# Nanobody design against PurS

The target was the phosphoribosylformylglycinamidine synthase subunit PurS from the Parcubacteria group.

Target sequence: MRKFQVTVYVFRKVGCSNPEESTTLAALHRLDLQVISGIRMGRCFLLSVDAQDEIDAGQAAQTACKKLLANLVMEQFEIVGIRETK

Starting nanobody, numbered sequentially along the chain: EVQLVESGGGTVQPGGSLRLSCEVSGTNIRIDTMGWDRQAPGKQRELVATISSNGIIIYADSVKGRFAISRDKDKNTVYLEMNNLKPEDTAVYYCDVLWSRRGSVRWKYSWGQGTQVTVSS

The predicted pose of the binder on its target:
């Protein structure tokens, strides 16, 4: 088995409201950062995966997202990198 | 981007069989994992089966021994053979895919509009 780090981003789908984003943006504006006109917030997961290769690591990460890490009603995920670790 | 076209749903009696198919198309894409999820009314969407480009298959416990997933890499098509169907298998079945544009390191997850499977007594 080889070792991989799989980087996963999970964000709310476009059009799905996220009250934390609105609250955070308002707080930024109270700090005089009105030039920041928008914010998107999400979660990043750095998964340590034992697998035969990158394909198997990707399948494991997708399965984890579908079963637990993402709510696919409201969120979507993207695997933004798979790197073998030493 | 990608288009997913599911077919093969329908109504069958308990113990019957259906074969679902899904063709994935897009310009300049690579496909890693293809699969099927399902969602019954009032329930959460659940994984049914996945198959990677290496041929590694994952099944939900509830369908092991009754369902068989396969794929045709030349046509970017995934199949689900469903045997010994039960009323609890009634759901909308969604084809899904983990894909990337050639040359990209980013993998995206997409799914289709779904096909209805109804098992009625």
């Amino acid at each position: 088995m080889r070792k991989f780090q799989v980087t996963v981003y999970v964000f709310r789908k476009v059009g799905c409201s996220n009250p934390e984003e609105s609250t955070t943006l308002a707080a930024l504006h109270r700090l005089d950062l009105q030039v920041i006109s928008g914010i998107r917030m999400g979660r990043c997961f750095l998964l340590s995966v034992d697998a035969q290769d990158e394909i198997d690591a990707g399948q494991a990460a997708q399965t984890a997202c579908k079963k637990l890490l993402a709510n696919l009603v409201m969120e979507q995920f993207e695997i933004v990198g798979i790197r073998e670790t030493k | 981007e990608v288009q997913l076209v599911e077919s093969g749903g329908g109504t069958v009696q308990p113990g019957g069989s259906l074969r679902l198919s899904c063709e994935v198309s897009g310009t300049n894409i690579r496909i890693d994992t293809m699969g099927w999820d399902r969602q019954a009314p009032g329930k959460q969407r659940e994984l049914v089966a996945t198959i990677s480009s290496n041929g590694i298959i994952i099944y939900a416990d509830s369908v092991k021994g009754r369902f068989a997933i396969s794929r045709d890499k030349d046509k970017n098509t995934v199949y689900l053979e469903m045997n010994n169907l039960k009323p609890e298998d009634t759901a909308v079945y969604y084809c899904d895919v983990l894909w990337s544009r050639r040359g990209s390191v980013r993998w995206k997850y997409s799914w289709g509009q779904g096909t209805q499977v109804t098992v009625s007594s």

All structures and binding effects described here came from computation rather than experiment.

## 1. Position 58

The first trial put arginine in place of Ile58, in the nanobody's CDR2, and ranked worse than the starting design. Neither version settled into a reliable position on the target, so no contacts could explain the difference. The starting design remained the current lead.

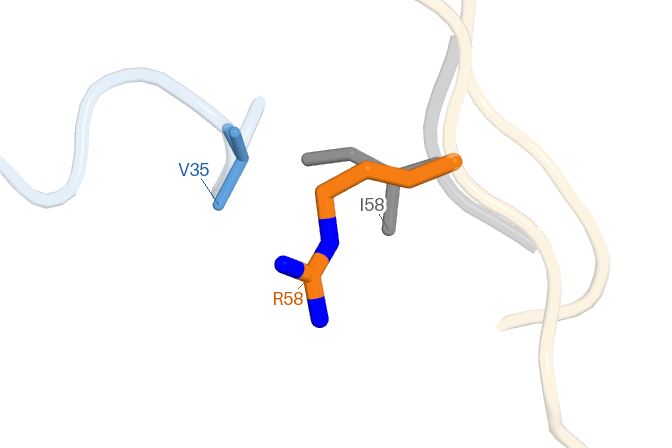
Arginine in place of Ile58 near target Val35, with the old binder laid onto the new pose, the old side chain in gray, the new one in orange and the target in blue. These views use one predicted model apiece and draw its polar contacts as dashes; the text goes by what most predictions agree on, which may be fewer bonds.

## 2. Positions 52 and 56

Histidine in place of Ser52 and leucine in place of Ile56, both in CDR2, were together predicted to be deleterious. One change added a ring and the other moved the branch of a hydrophobic side chain, but the binding mode stayed uncertain and neither could be blamed. Both were dropped.

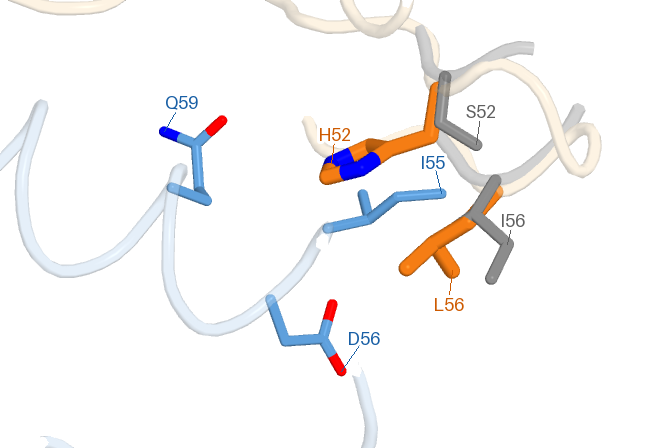
Histidine in place of Ser52 and leucine in place of Ile56, with target Ile55, Asp56 and Gln59 and the old binder laid onto the new pose.

## 3. Positions 56 and 98

Leucine in place of Ile56, combined with isoleucine in place of Leu98 in CDR3, ranked worse than the starting design. These swaps altered shape while preserving size and hydrophobicity. Again there was no dependable model of the complex to interpret, and neither change was kept.

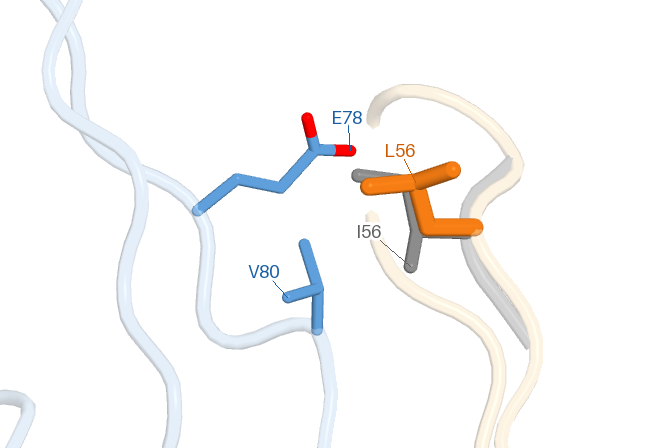
Leucine in place of Ile56, with target Glu78 and Val80 and the old binder laid onto the new pose.

## 4. Position 50

Asparagine in place of Thr50, in CDR2, was predicted to be beneficial. The nanobody now took up a well-defined position, with Asn50 hydrogen bonded to target Gln59 and Thr63. An asparagine amide reaches farther than a threonine hydroxyl and can both donate and accept hydrogen bonds, which may have suited these polar partners. This design became the current lead.

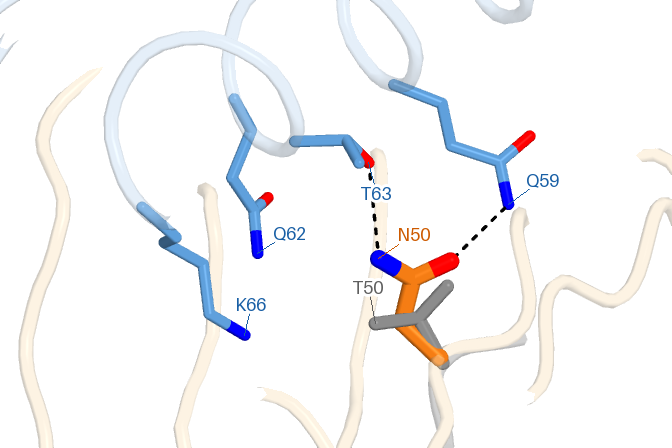
Asparagine in place of Thr50, with target Gln59, Gln62, Thr63 and Lys66.

## 5. Positions 33 and 56

With valine in place of Thr33 in CDR1 and arginine in place of Ile56, the design ranked better than the current lead. Thr33 had rested against target Gln62, whereas the valine lay against Gln59. Ile56 had touched target Gln59 and hydrogen bonded to it through the backbone. The arginine instead lay along target Gln52 and Asp56, forming a hydrogen bond with the first and a salt bridge with the second.

Elsewhere, binder Trp107 gained contact with target Gly81, while Arg106 left target Glu78 and Asn50 lost its hydrogen bonds. Placing a positive charge beside an acidic residue plausibly outweighed these losses, although the valine may also have contributed. Both changes were carried forward.

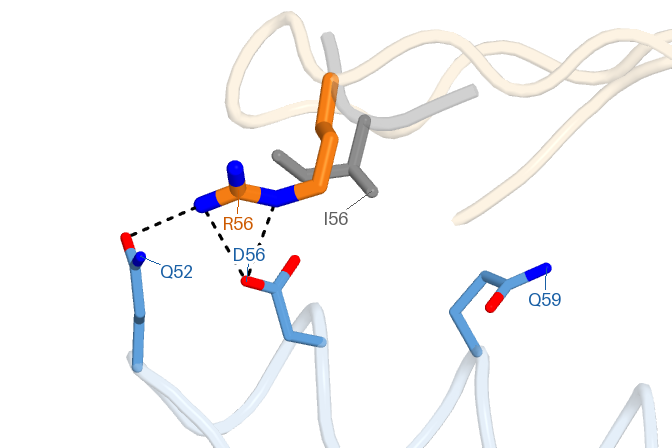
Arginine in place of Ile56, with target Gln52, Asp56 and Gln59.

## 6. Positions 50 and 109

Arginine in place of Asn50, together with glycine in place of Tyr109 in CDR3, was predicted to be strongly deleterious. In the current lead, Asn50 only grazed target Gln59 and Gln62, but Tyr109 nestled against Gln62, Lys66, Leu72 and Phe77. The variant could no longer be placed with confidence. Glycine removed that whole aromatic surface, a likely cause, though a bulky arginine might also have crowded the interface. The pair was discarded.

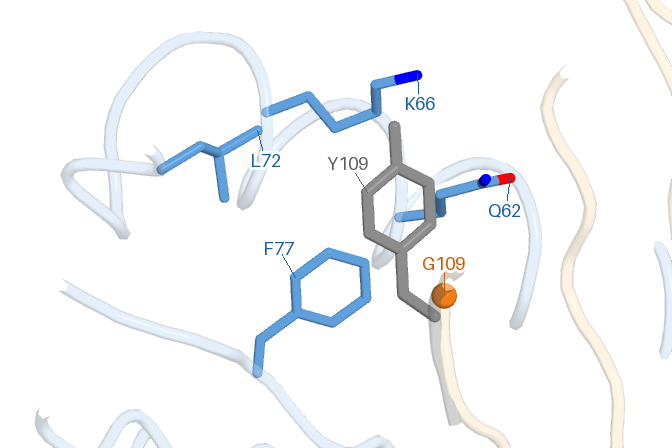
Glycine in place of Tyr109, with target Gln62, Lys66, Leu72 and Phe77.

## 7. Position 30

The design with asparagine in place of Arg30, in CDR1, ranked worse. The arginine had only brushed target Glu54, and the asparagine made no lasting contact at all. Binder Asp32 also lost its contact with target Ile55, as did Trp107 with Gly81. Even a loosely placed positive charge may have helped near this acidic stretch of the target, or the arginine may have supported the loop's shape. Arg30 stayed.

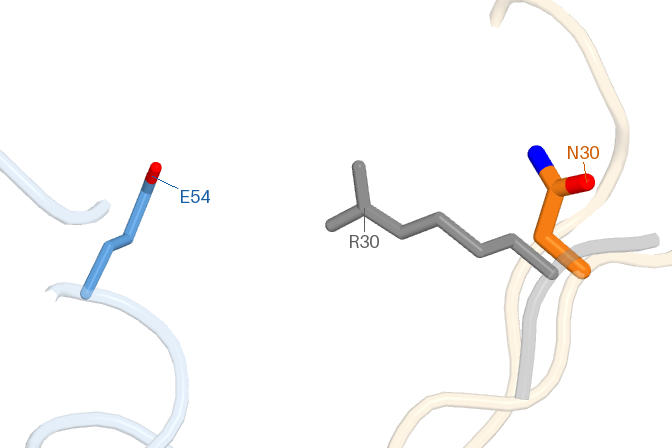
Asparagine in place of Arg30, with target Glu54.

## 8. Position 98

Valine in place of Leu98 ranked far worse than the current lead. The leucine had fitted against target Gly58 and Gln62 on a helix and Ile79 on a strand, and with valine the binding mode became uncertain. Valine is also hydrophobic, but it is shorter and branches next to the backbone, so it probably could not span the same space. Leucine was retained.

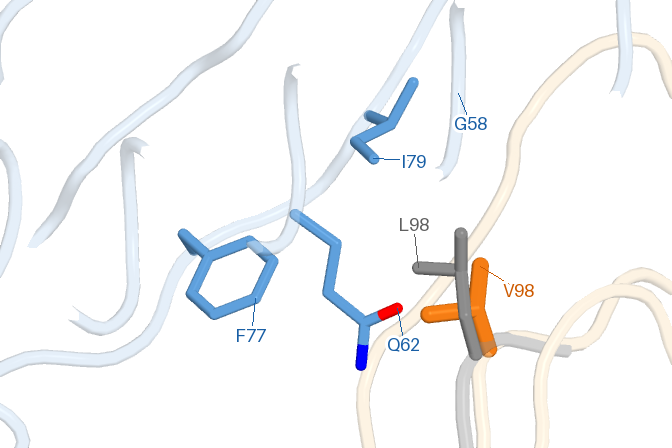
Valine in place of Leu98, with target Gly58, Gln62, Phe77 and Ile79.

## 9. Positions 58 and 108

Arginine in place of Ile58 and histidine in place of Lys108, in CDR3, were jointly predicted to be beneficial. Ile58 had scarcely reached target Gln59. The arginine lay against that residue, hydrogen bonded to it and formed a salt bridge with target Asp56. His108 touched target Glu78 just as the lysine had. Binder Trp107 moved from target Gly81 to Ile55 and Gly58, while Asp32 lost its hold on Ile55.

The new polar contacts suggested a role for the arginine, though this trial did not separate the changes. The same arginine had ranked worse in trial 1, so its value may have depended on the surrounding residues and an established pose. Both changes entered the current lead.

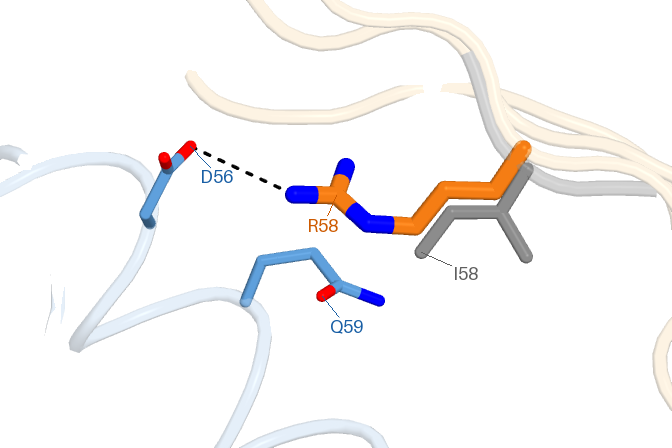
Arginine in place of Ile58, with target Asp56 and Gln59.

## 10. Positions 57 and 58

This trial put threonine in place of Ile57 in CDR2 and isoleucine in place of Arg58, and it ranked far worse. Position 57 had no consistent contact with the target in either form. Isoleucine at 58 still touched target Gln59 but could supply neither the hydrogen bond to it nor the salt bridge to Asp56. Binder Trp107 also came away from target Ile55 and Gly58, while Leu98 gained contact with Gly58. Losing the arginine seemed the likelier cause, though an indirect effect of the threonine remained possible. Neither change was kept.

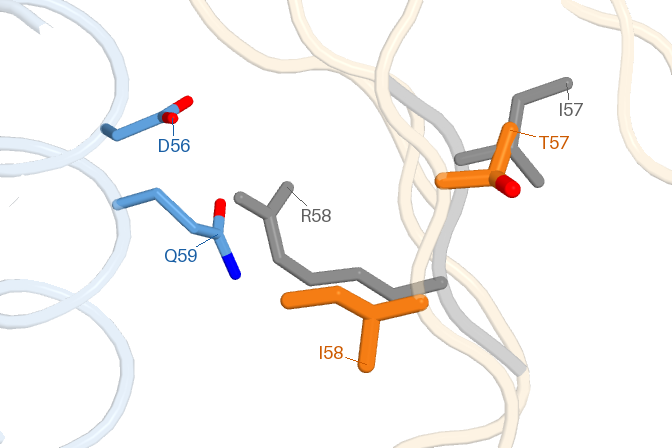
Isoleucine in place of Arg58 and threonine in place of Ile57, with target Asp56 and Gln59.

## 11. Position 56

Lysine in place of Arg56 was predicted to be strongly deleterious. In the current lead, the arginine formed salt bridges with both target Asp53 and Asp56. Lysine preserved the bridge to Asp56 and the hydrogen bond to target Gln52, but lost the bridge to Asp53 and the close packing against Gln52. Positive charge alone therefore appeared insufficient. Arginine's broad, flat guanidinium group can engage several partners more readily than lysine's single amino group. Arg56 was retained.

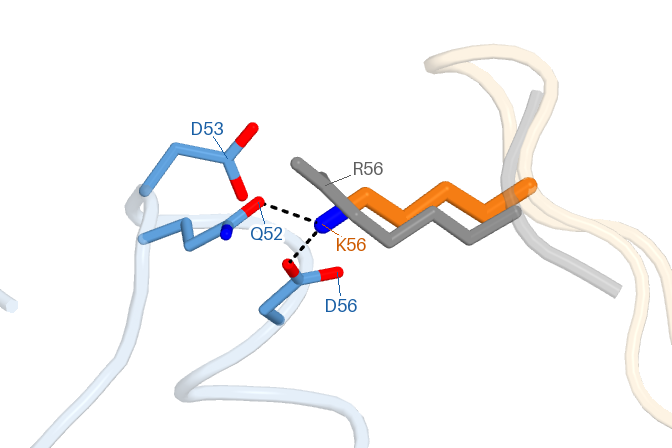
Lysine in place of Arg56, with target Gln52, Asp53 and Asp56.

## 12. Position 58

With methionine in place of Arg58, the design ranked far worse. The salt bridge to target Asp56 and the hydrogen bond to Gln59 disappeared, leaving only a glancing contact with Gln59. Methionine is long and flexible but uncharged, so this single change suggested that the arginine's polar tip mattered, and that length alone would not do. The current lead stood.

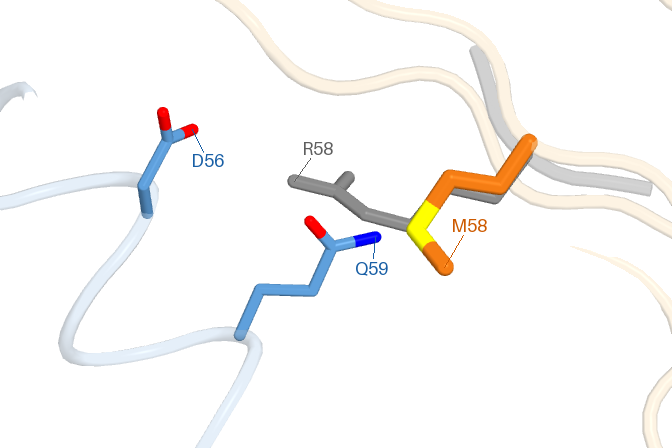
Methionine in place of Arg58, with target Asp56 and Gln59.

## 13. Position 109

A strongly deleterious effect was predicted for isoleucine in place of Tyr109. The tyrosine had covered target Gln62, Lys66, Leu72 and Phe77, and without it the nanobody had no reliable placement. A compact aliphatic side chain probably could not replace a broad ring lying against both hydrophobic residues and the stems of polar ones. This reading also fitted the glycine in trial 6. Tyrosine stayed.

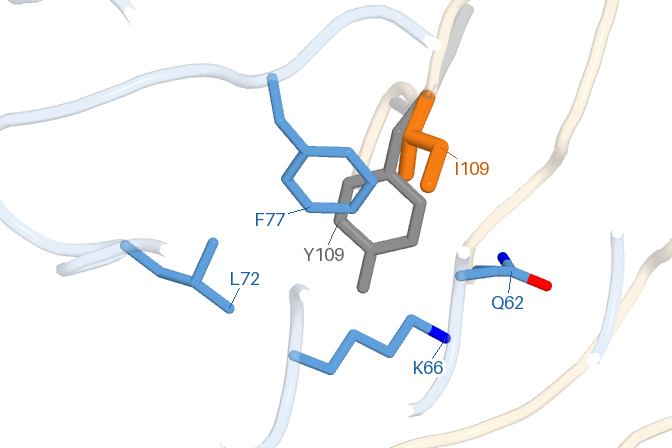
Isoleucine in place of Tyr109, with target Gln62, Lys66, Leu72 and Phe77.

## 14. Position 32

Isoleucine in place of Asp32, in CDR1, ranked better than the current lead. The aspartate had made only marginal contact with target Ile55, whereas the isoleucine sat snugly against it. The change gave a hydrophobic target residue a matching partner and removed a negative charge near an acidic region, and either effect could have helped. This design became the current lead.

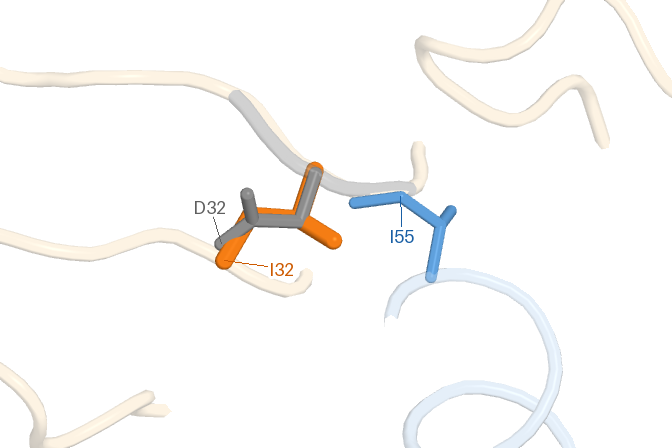
Isoleucine in place of Asp32, with target Ile55.

## 15. Positions 58 and 98

Serine in place of Arg58 and tyrosine in place of Leu98 together ranked far worse. In the current lead, Arg58 rested on target Gln59, now without its earlier polar bonds, and Leu98 touched Gln62 and Ile79. The variant gave no trustworthy binding mode. Serine may have been too short and tyrosine too bulky, but their effects could not be separated. Both were dropped.

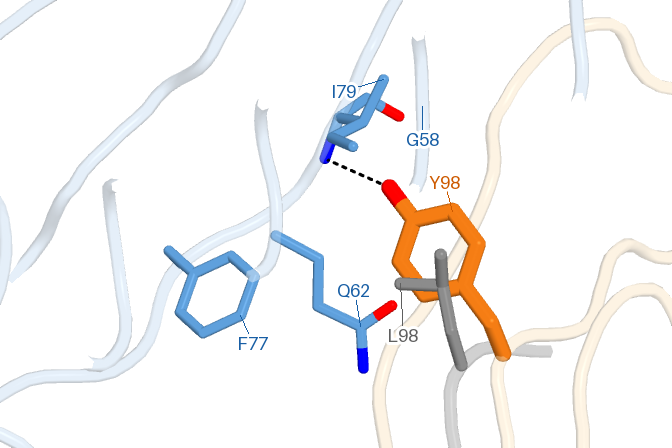
Tyrosine in place of Leu98, with target Gly58, Gln62, Phe77 and Ile79.

## 16. Positions 33 and 54

Phenylalanine in place of Val33, with serine in place of Asn54 in CDR2, was predicted to be strongly deleterious. The phenylalanine kept the valine's contact with target Gln59 and added one with Ile55. Asn54 had hydrogen bonded to target Asp53 and Asp56 and leaned on Ile55, whereas the shorter serine merely skimmed Ile55. The lost hydrogen bonds offered the simplest explanation, although the large ring could have contributed. Neither change was kept.

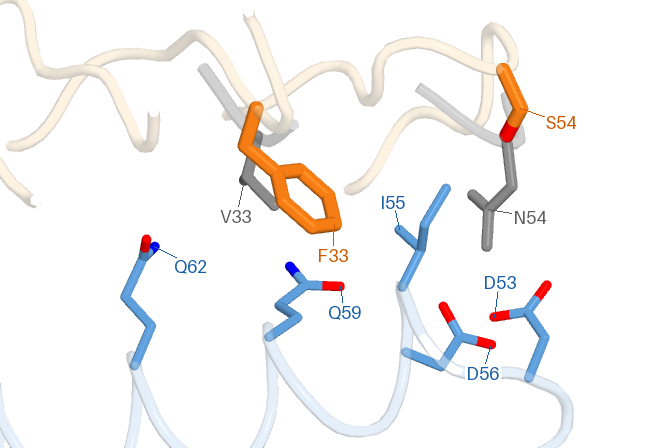
Phenylalanine in place of Val33 and serine in place of Asn54, with target Asp53, Ile55, Asp56, Gln59 and Gln62.

## The best design

The design from trial 14 was the best overall. It ranked far better than the start and had a confidently predicted interface. Its new residues were Ile32, Val33, Asn50, Arg56, Arg58 and His108.

Final sequence: EVQLVESGGGTVQPGGSLRLSCEVSGTNIRIIVMGWDRQAPGKQRELVANISSNGRIRYADSVKGRFAISRDKDKNTVYLEMNNLKPEDTAVYYCDVLWSRRGSVRWHYSWGQGTQVTVSS

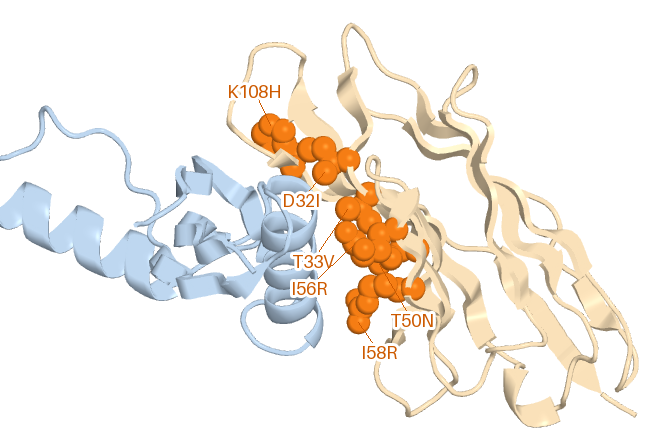
The whole final complex, with the target in pale blue, the binder in pale orange and the side chains that differ from the start as orange spheres.

## What the target wants from a binder

Around target Gln52, Asp53, Asp56 and Gln59, the predictions favored long, positively charged side chains and hydrogen bond donors from CDR2. Arginine was preferred to lysine at binder position 56 and to methionine at 58, although Arg58's salt bridge was absent from the final model. Asn54 bonded to both aspartates but was never changed alone. In CDR1, the predictions favored hydrophobic Ile32 against target Ile55 and keeping Arg30, while Val33 rested on target Gln59.

Across the target's helix and neighboring strand, the models favored closely fitting CDR3 side chains: Leu98 against target Gln62 and Ile79, and aromatic Tyr109 against Gln62, Lys66, Leu72 and Phe77. Binder Trp107 touched target Glu54, Ile55, Gly58, Ile79 and Ile82 and made a backbone-to-backbone hydrogen bond with Ile79, while His108 lay against Glu78. Salt bridges joined binder Arg106 to target Glu78, and framework Asp37 and CDR3 Asp96 to target Lys66. Trp107 and these charged residues were never varied, so their importance was inferred from contacts alone.

The predictions argued against an acidic residue at binder position 32, against giving up the arginines at 30, 56 and 58, and against smaller side chains at 98 or 109. Even conservative swaps, such as lysine for arginine or valine for leucine, carried a large predicted cost.